Reading a nanobody interface on a nucleotidyltransferase

The surface this nanobody covers combines a leucine-rich strand, an acidic patch, and surrounding helices and loops bearing aromatic and charged side chains. It belongs to a nucleotidyltransferase domain-containing protein from Synechococcales.

Target sequence: MTPVTTPNAASDPAAIGEAELRAMAAAIRAEIPDAEVRLFGSRARGEARPDSDVDLLITAPDAWLAQQDRFALLGRLWRRLAHHLVPVDLLLYSRSQVEERSGWRDHVITRACREGQLLDGQP

Starting nanobody: EVQLVESGGGLVQPGGSLRLSCAASGFTVSRYAMSWVRQAPGKGLEWIGTILRRGYTDYNPSLKSLVTISRDNSKNTLYLQMNSLRAEDTATYYCAAARSAIVPGDYGLFQYWGQGTTVTVSS

Predicted structure:
């Protein structure tokens, strides 16, 4: 019983792991130079269900981001990430916006920084 | 068809409190990033805050101590609680819906808007 084509094993929703998450971060960095991409939420806490959202905090340099049409930027990001089988939530902030919010109690930024996992390509 | 209907506006004294409601139909509020935005007479739009699908919130830093956004998924309704109101809070208040993204201050992401409810803060 051999199927005519074999799908990639990485397309199994239950198999979204570190490699796929790092691929998402790489796609984001291709659009946003020097972006910091941080996974947060249930997947960062190890509490995710297979169909849980992927929650990403994207922190971009202030000067670069100020020159962008942010709607067009998000459209490009969504298109690059559209093939994943689960919803991807994107929070796009500048560095100064993150710093301004970092002391706020129970804020999404504070939670992402406290519990989140950096998804960079650093060796 | 999609509809957002704000209510609860009116005349309020300085120092008072007010809770605005936004009843949604044609979509489920818990599947969208839901925001409150206001426009004072003769001024531009001012983002108040957003509640994400997962219930995380973010607020305009200048307003964060004065407002609270919540939703009741069983009633498909978004709320804005405002406290310590001042004359400068006089505005038309809108609820708006976007796909799962927060970009503070970027109003071009909102796909659906309500008609607005007017709040007047006056002695």
């Amino acid at each position: 019983m051999t199927p005519v084509t074999t799908p990639n094993a990485a397309s199994d929703p239950a198999a979204i792991g570190e490699a796929e998450l790092r691929a998402m971060a790489a796609a984001i960095r291709a659009e946003i130079p020097d972006a910091e991409v941080r996974l947060f939420g249930s997947r960062a806490r190890g509490e995710a269900r297979p169909d849980s959202d992927v929650d990403l905090l994207i922190t971009a340099p202030d000067a670069w981001l100020a020159q962008q049409d942010r709607f067009a930027l998000l459209g490009r990001l969504w298109r690059r990430l559209a093939h994943h089988l689960v919803p991807v939530d994107l929070l796009l902030y500048s560095r100064s916006q993150v710093e301004e919010r970092s002391g706020w109690r129970d804020h999404v930024i504070t939670r992402a920084c406290r519990e989140g996992q950096l998804l960079d390509g650093q060796p | 068809e999609v509809q957002l209907v704000e209510s609860g506006g009116g005349l309020v004294q300085p120092g008072g409190s007010l809770r605005l409601s936004c009843a949604a139909s044609g979509f489920t509020v818990s599947r969208y990033a839901m925001s409150w935005v206001r426009q004072a007479p003769g001024k531009g739009l001012e983002w108040i805050g957003t509640i994400l699908r997962r219930g995380y919130t973010d607020y305009n830093p200048s307003l964060k101590s004065l407002v609270t956004i919540s939703r009741d998924n069983s009633k498909n309704t978004l709320y804005l609680q405002m406290n310590s109101l001042r004359a400068e809070d006089t505005a038309t208040y809108y609820c708006a819906a976007a796909r799962s993204a927060i970009v503070p201050g970027d109003y071009g992401l909102f796909q659906y808007w309500g008609q607005g409810t007017t709040v007047t803060v006056s002695s």

All structures and binding effects here are computed predictions, and none comes from an experiment. Numbering runs sequentially along each chain, not by an antibody scheme, and residues are the nanobody's unless marked as the target's. Each step is compared with the running best, initially the starting nanobody.

Problem: In CDR2, L52 rests against target L91. What does L52->R do?

Solution: The modelled interface deteriorates sharply. No reliable pose emerges, so new contacts are unknown, but a long, charged side chain probably suits this hydrophobic spot poorly.

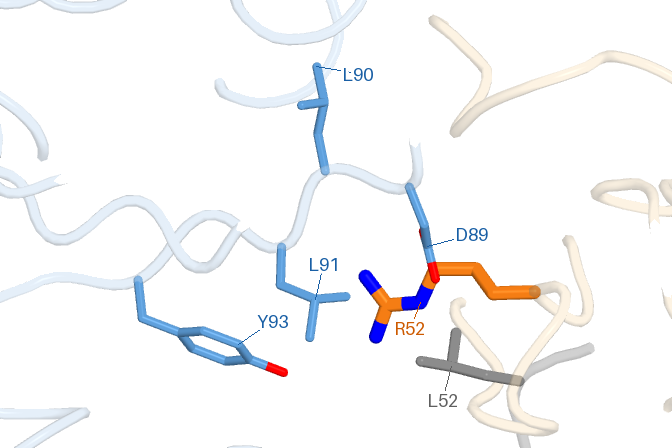
L52->R, with the old side chain gray, the new one orange, and target D89, L90, L91 and Y93 blue. In every panel, a dashed line is a polar contact in that particular model; some don't hold up in repeat predictions, and the text doesn't count them.

Problem: A101 in CDR3 grazes target L74 and L90. How does A101->M fare?

Solution: The predicted effect is neutral, and alanine stays. Methionine settles against target L74, W78 and L90, yet the added contact brings no evident benefit.

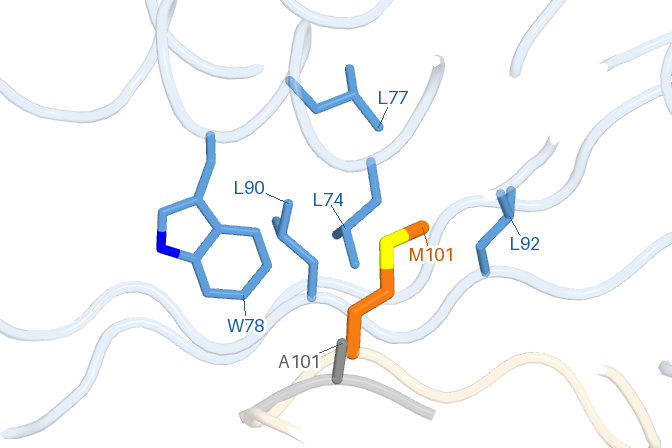
A101->M beside target L74, W78 and L90.

Problem: Y56 in CDR2 lies against target F40, V108 and R111. What follows from Y56->D?

Solution: The variant is less likely to bind, by the model, and has no dependable pose. Aspartate presumably cannot replace the broad ring against these largely nonpolar surfaces, even with an arginine nearby.

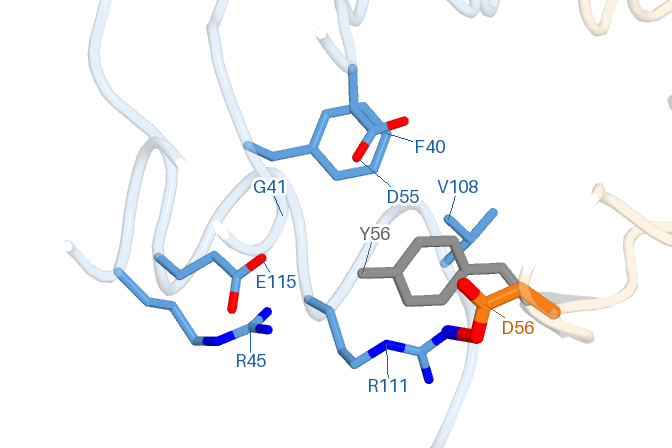
Y56->D among target F40, R45, V108 and R111.

Problem: Next door, T57 only brushes target H107 and V108. What about T57->W?

Solution: The modelled interface improves, and this becomes the running best. Tryptophan lies against target W104, D106 and H107, with a backbone hydrogen bond to that histidine. Its large ring likely covers loop surface that threonine cannot reach.

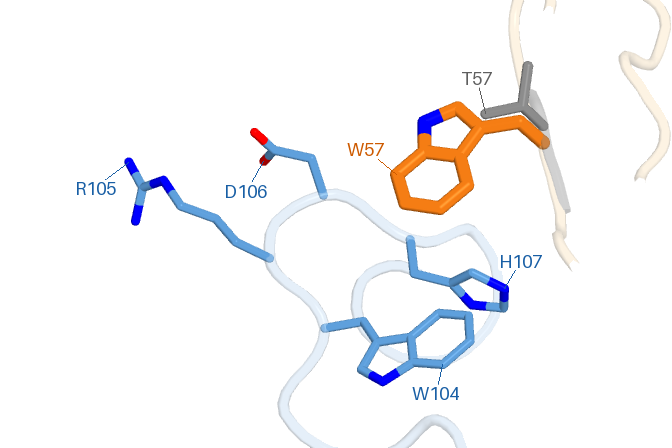
T57->W with target W104, R105, D106 and H107.

Problem: A101 still makes only light contact with target L74 and L90. Does A101->L matter?

Solution: Predicted binding is essentially unchanged, so the change is dropped. Leucine skims target L90, L91 and Y93, while the nanobody's D106 gains a salt bridge to target R70. The position seems to tolerate nonpolar side chains of different sizes.

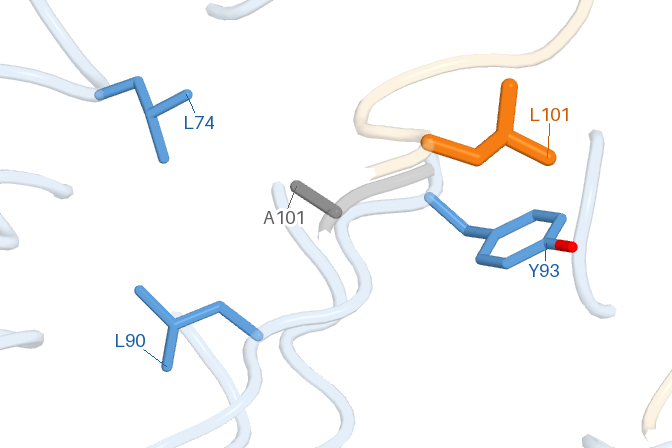
A101->L near target L74, L90 and Y93.

Problem: I102 in CDR3 touches target L91 and shares a backbone hydrogen bond with target L92. What comes of I102->Y?

Solution: The change is predicted to stabilize the complex greatly, and joins W57 in the running best. Tyrosine pairs its backbone with those of target L90 and L92 and lies against target L91 and Y93. The ring plausibly steadies CDR3 along the strand.

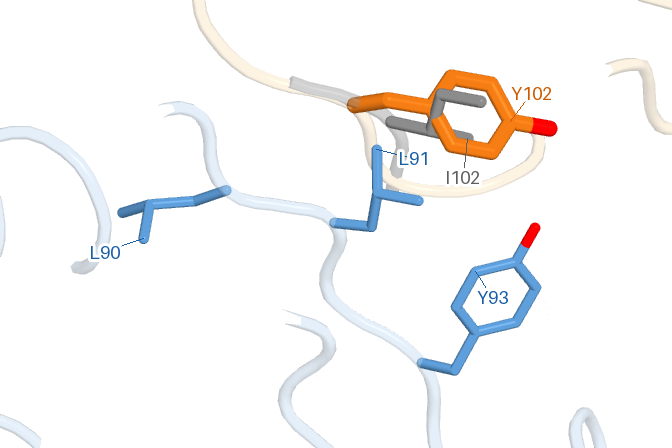
I102->Y alongside target L90, L91 and Y93.

Problem: Y59 in CDR2 makes a backbone hydrogen bond to target R101. How does Y59->E compare?

Solution: The predicted effect is strongly negative. Glutamate loses that bond and merely grazes target R101 and W104, while the nanobody's D106 leaves target R70. New contacts from L52 to target V108 and Y56 to target R45 do not compensate. Tyrosine may help position the backbone.

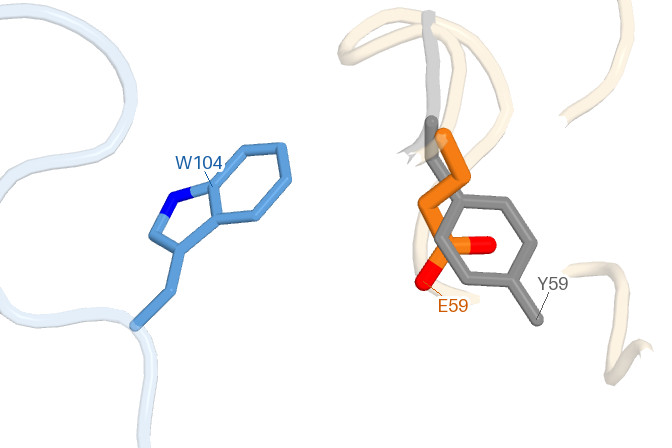
Y59->E next to target W104.

Problem: R53 in CDR2 forms salt bridges with target D53 and D89. What happens with R53->H?

Solution: By the model, binding is about as likely as before, and arginine remains. Histidine hydrogen-bonds to target D55 and leans on target D89, which may offset the lost salt bridges.

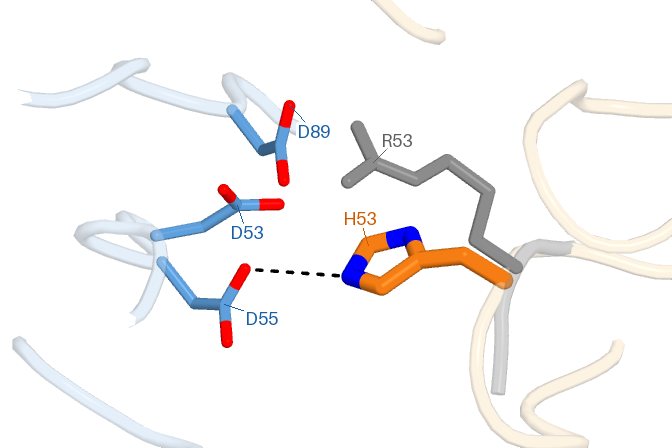
R53->H with target D53, D55 and D89.

Problem: V103 in CDR3 sits against target L92. Where does V103->Q lead?

Solution: The modelled interface deteriorates badly. Glutamine reaches target R70, L74 and L92, and R54 gains contact with target D53, so contacts alone do not explain the result. Burying a polar amide among leucines may be the cost.

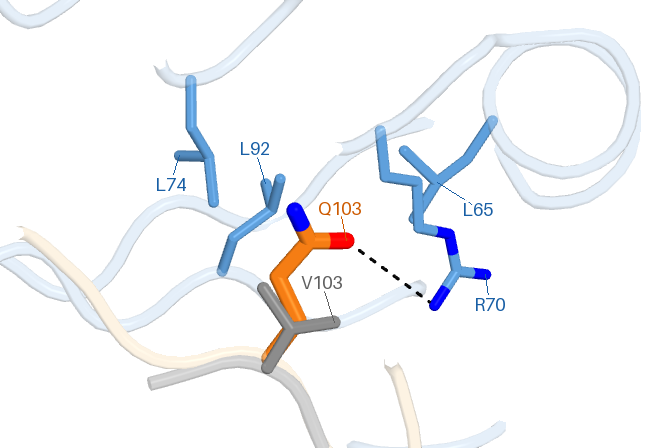
V103->Q among target L65, R70, L74 and L92.

Problem: Y102 pairs with the backbone of target L90 and L92 and covers target L91 and Y93. What does Y102->V bring?

Solution: This variant is far less likely to bind, by the model. Valine holds no lasting contact, A101 loses target L74, and P104 loses target Q97. Like isoleucine, valine is beta-branched and lacks the ring that appears to anchor this loop.

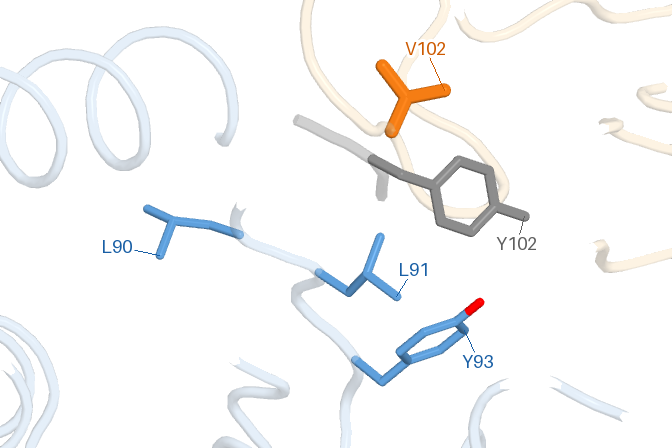
Y102->V beside target L90, L91 and Y93.

Problem: Return to Y59 and its backbone bond to target R101. How does Y59->W turn out?

Solution: It is predicted to destabilize the complex severely. The new ring meets target W104 and H107, and L52 gains target V108, but W57 loses its contacts with target W104 and D106 and its bond to target H107. The nanobody's tryptophans may compete for the same loop.

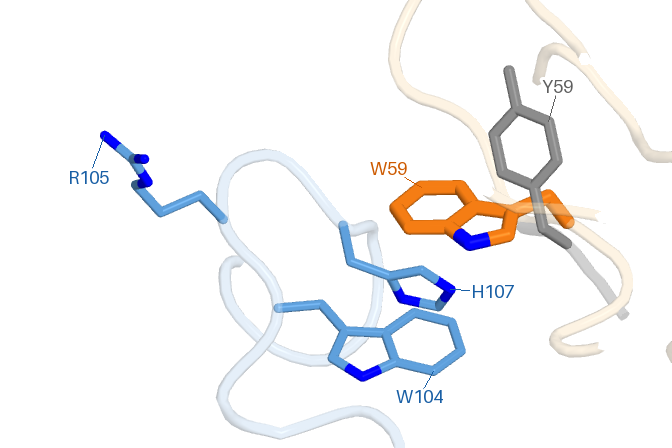
Y59->W near target W104, R105 and H107.

Problem: Y59->F removes just the hydroxyl from that same residue, whose bond to target R101 involves the backbone. What is the effect?

Solution: The predicted effect is large and negative. Phenylalanine only skims target R101 and W104. Although L52 gains target V108, R54 loses its salt bridge to target D89, and the nanobody's D106 parts from target R70. Every replacement tried loses the backbone bond, suggesting that tyrosine specifically supports the local shape, though the contacts reveal no role for its hydroxyl.

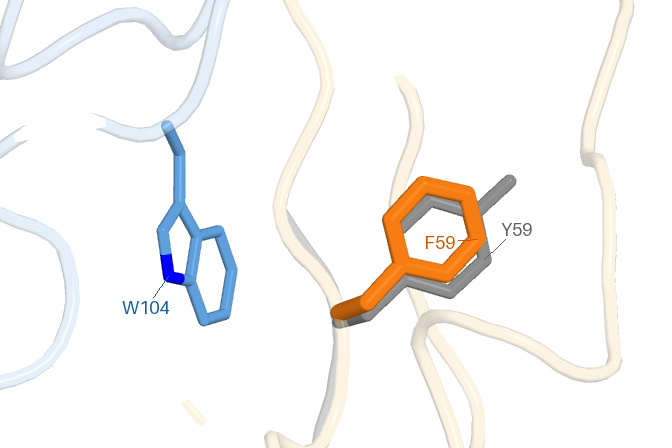
Y59->F next to target W104.

Problem: R53 still bridges to target D53 and D89. What of R53->N?

Solution: Binding becomes less likely, by the model. Asparagine keeps only a hydrogen bond to target D89. Short and neutral, it probably engages less of the acidic patch than arginine or histidine does.

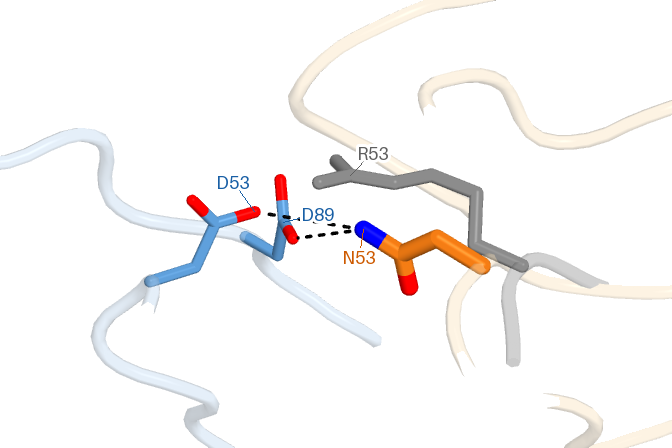
R53->N with target D53 and D89.

Problem: G108 in CDR3 has glancing contact with target F71. What does G108->I do?

Solution: The modelled interface neither improves nor deteriorates, and glycine is kept. Isoleucine finds no consistent partner on the target, so this position is probably peripheral.

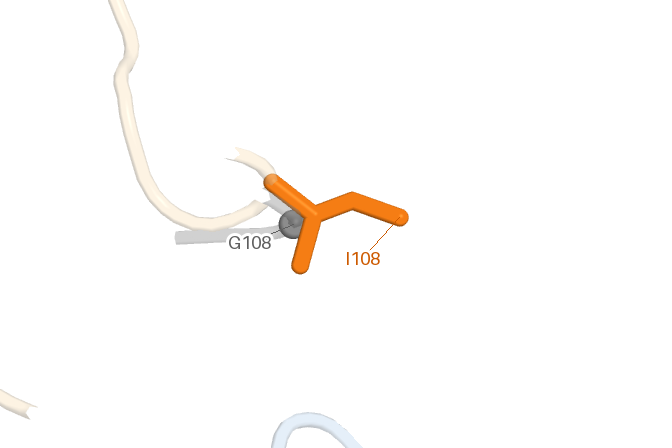
G108->I, with no target residue near enough to draw.

Problem: D58 in CDR2 hydrogen-bonds to target Y93 and H107 and forms a salt bridge with target R101. How does D58->Q fare?

Solution: The change is predicted to destabilize the complex substantially. The pose shifts, placing glutamine against target L74 and L91, W47 against target F71 and R54 against target D53, while W57 loses its hold on the target loop. Aspartate's charge and short reach likely help fix the nanobody's orientation.

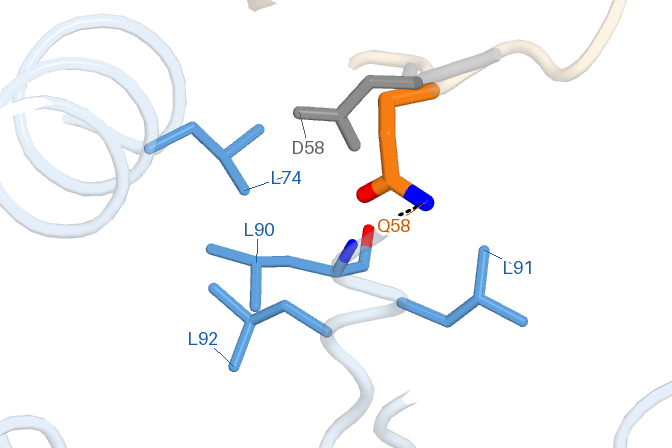
D58->Q, with the old binder overlaid on the new pose, near target L74, L90, L91 and L92.

The best design overall carries T57->W/I102->Y and is far more likely to bind than the starting nanobody, by the model, with a confidently predicted interface.

Final sequence: EVQLVESGGGLVQPGGSLRLSCAASGFTVSRYAMSWVRQAPGKGLEWIGTILRRGYWDYNPSLKSLVTISRDNSKNTLYLQMNSLRAEDTATYYCAAARSAYVPGDYGLFQYWGQGTTVTVSS

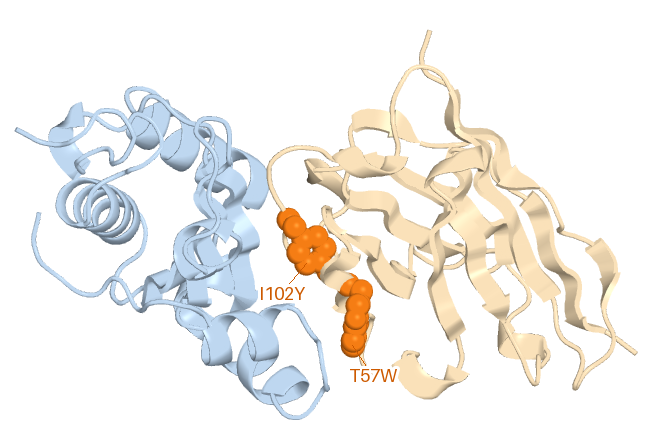
The final complex, with the target pale blue, the nanobody pale orange and the side chains of T57->W/I102->Y as orange spheres.

What, then, does this target want? In CDR3, the predictions favor backbone pairing with the target's L90 to L92 strand, supported by tyrosine at 102 and nonpolar valine at 103. In CDR2, they favor leucine at 52, arginine or histidine at 53 facing the acidic patch, aromatic rings at 56 and 57, aspartate at 58 opposite target R101, and specifically tyrosine at 59. Extra bulk at 101 or 108 earns nothing. They disfavor charge at 52 or 56, an amide at 53, 58 or 103, and a small branched side chain at 102.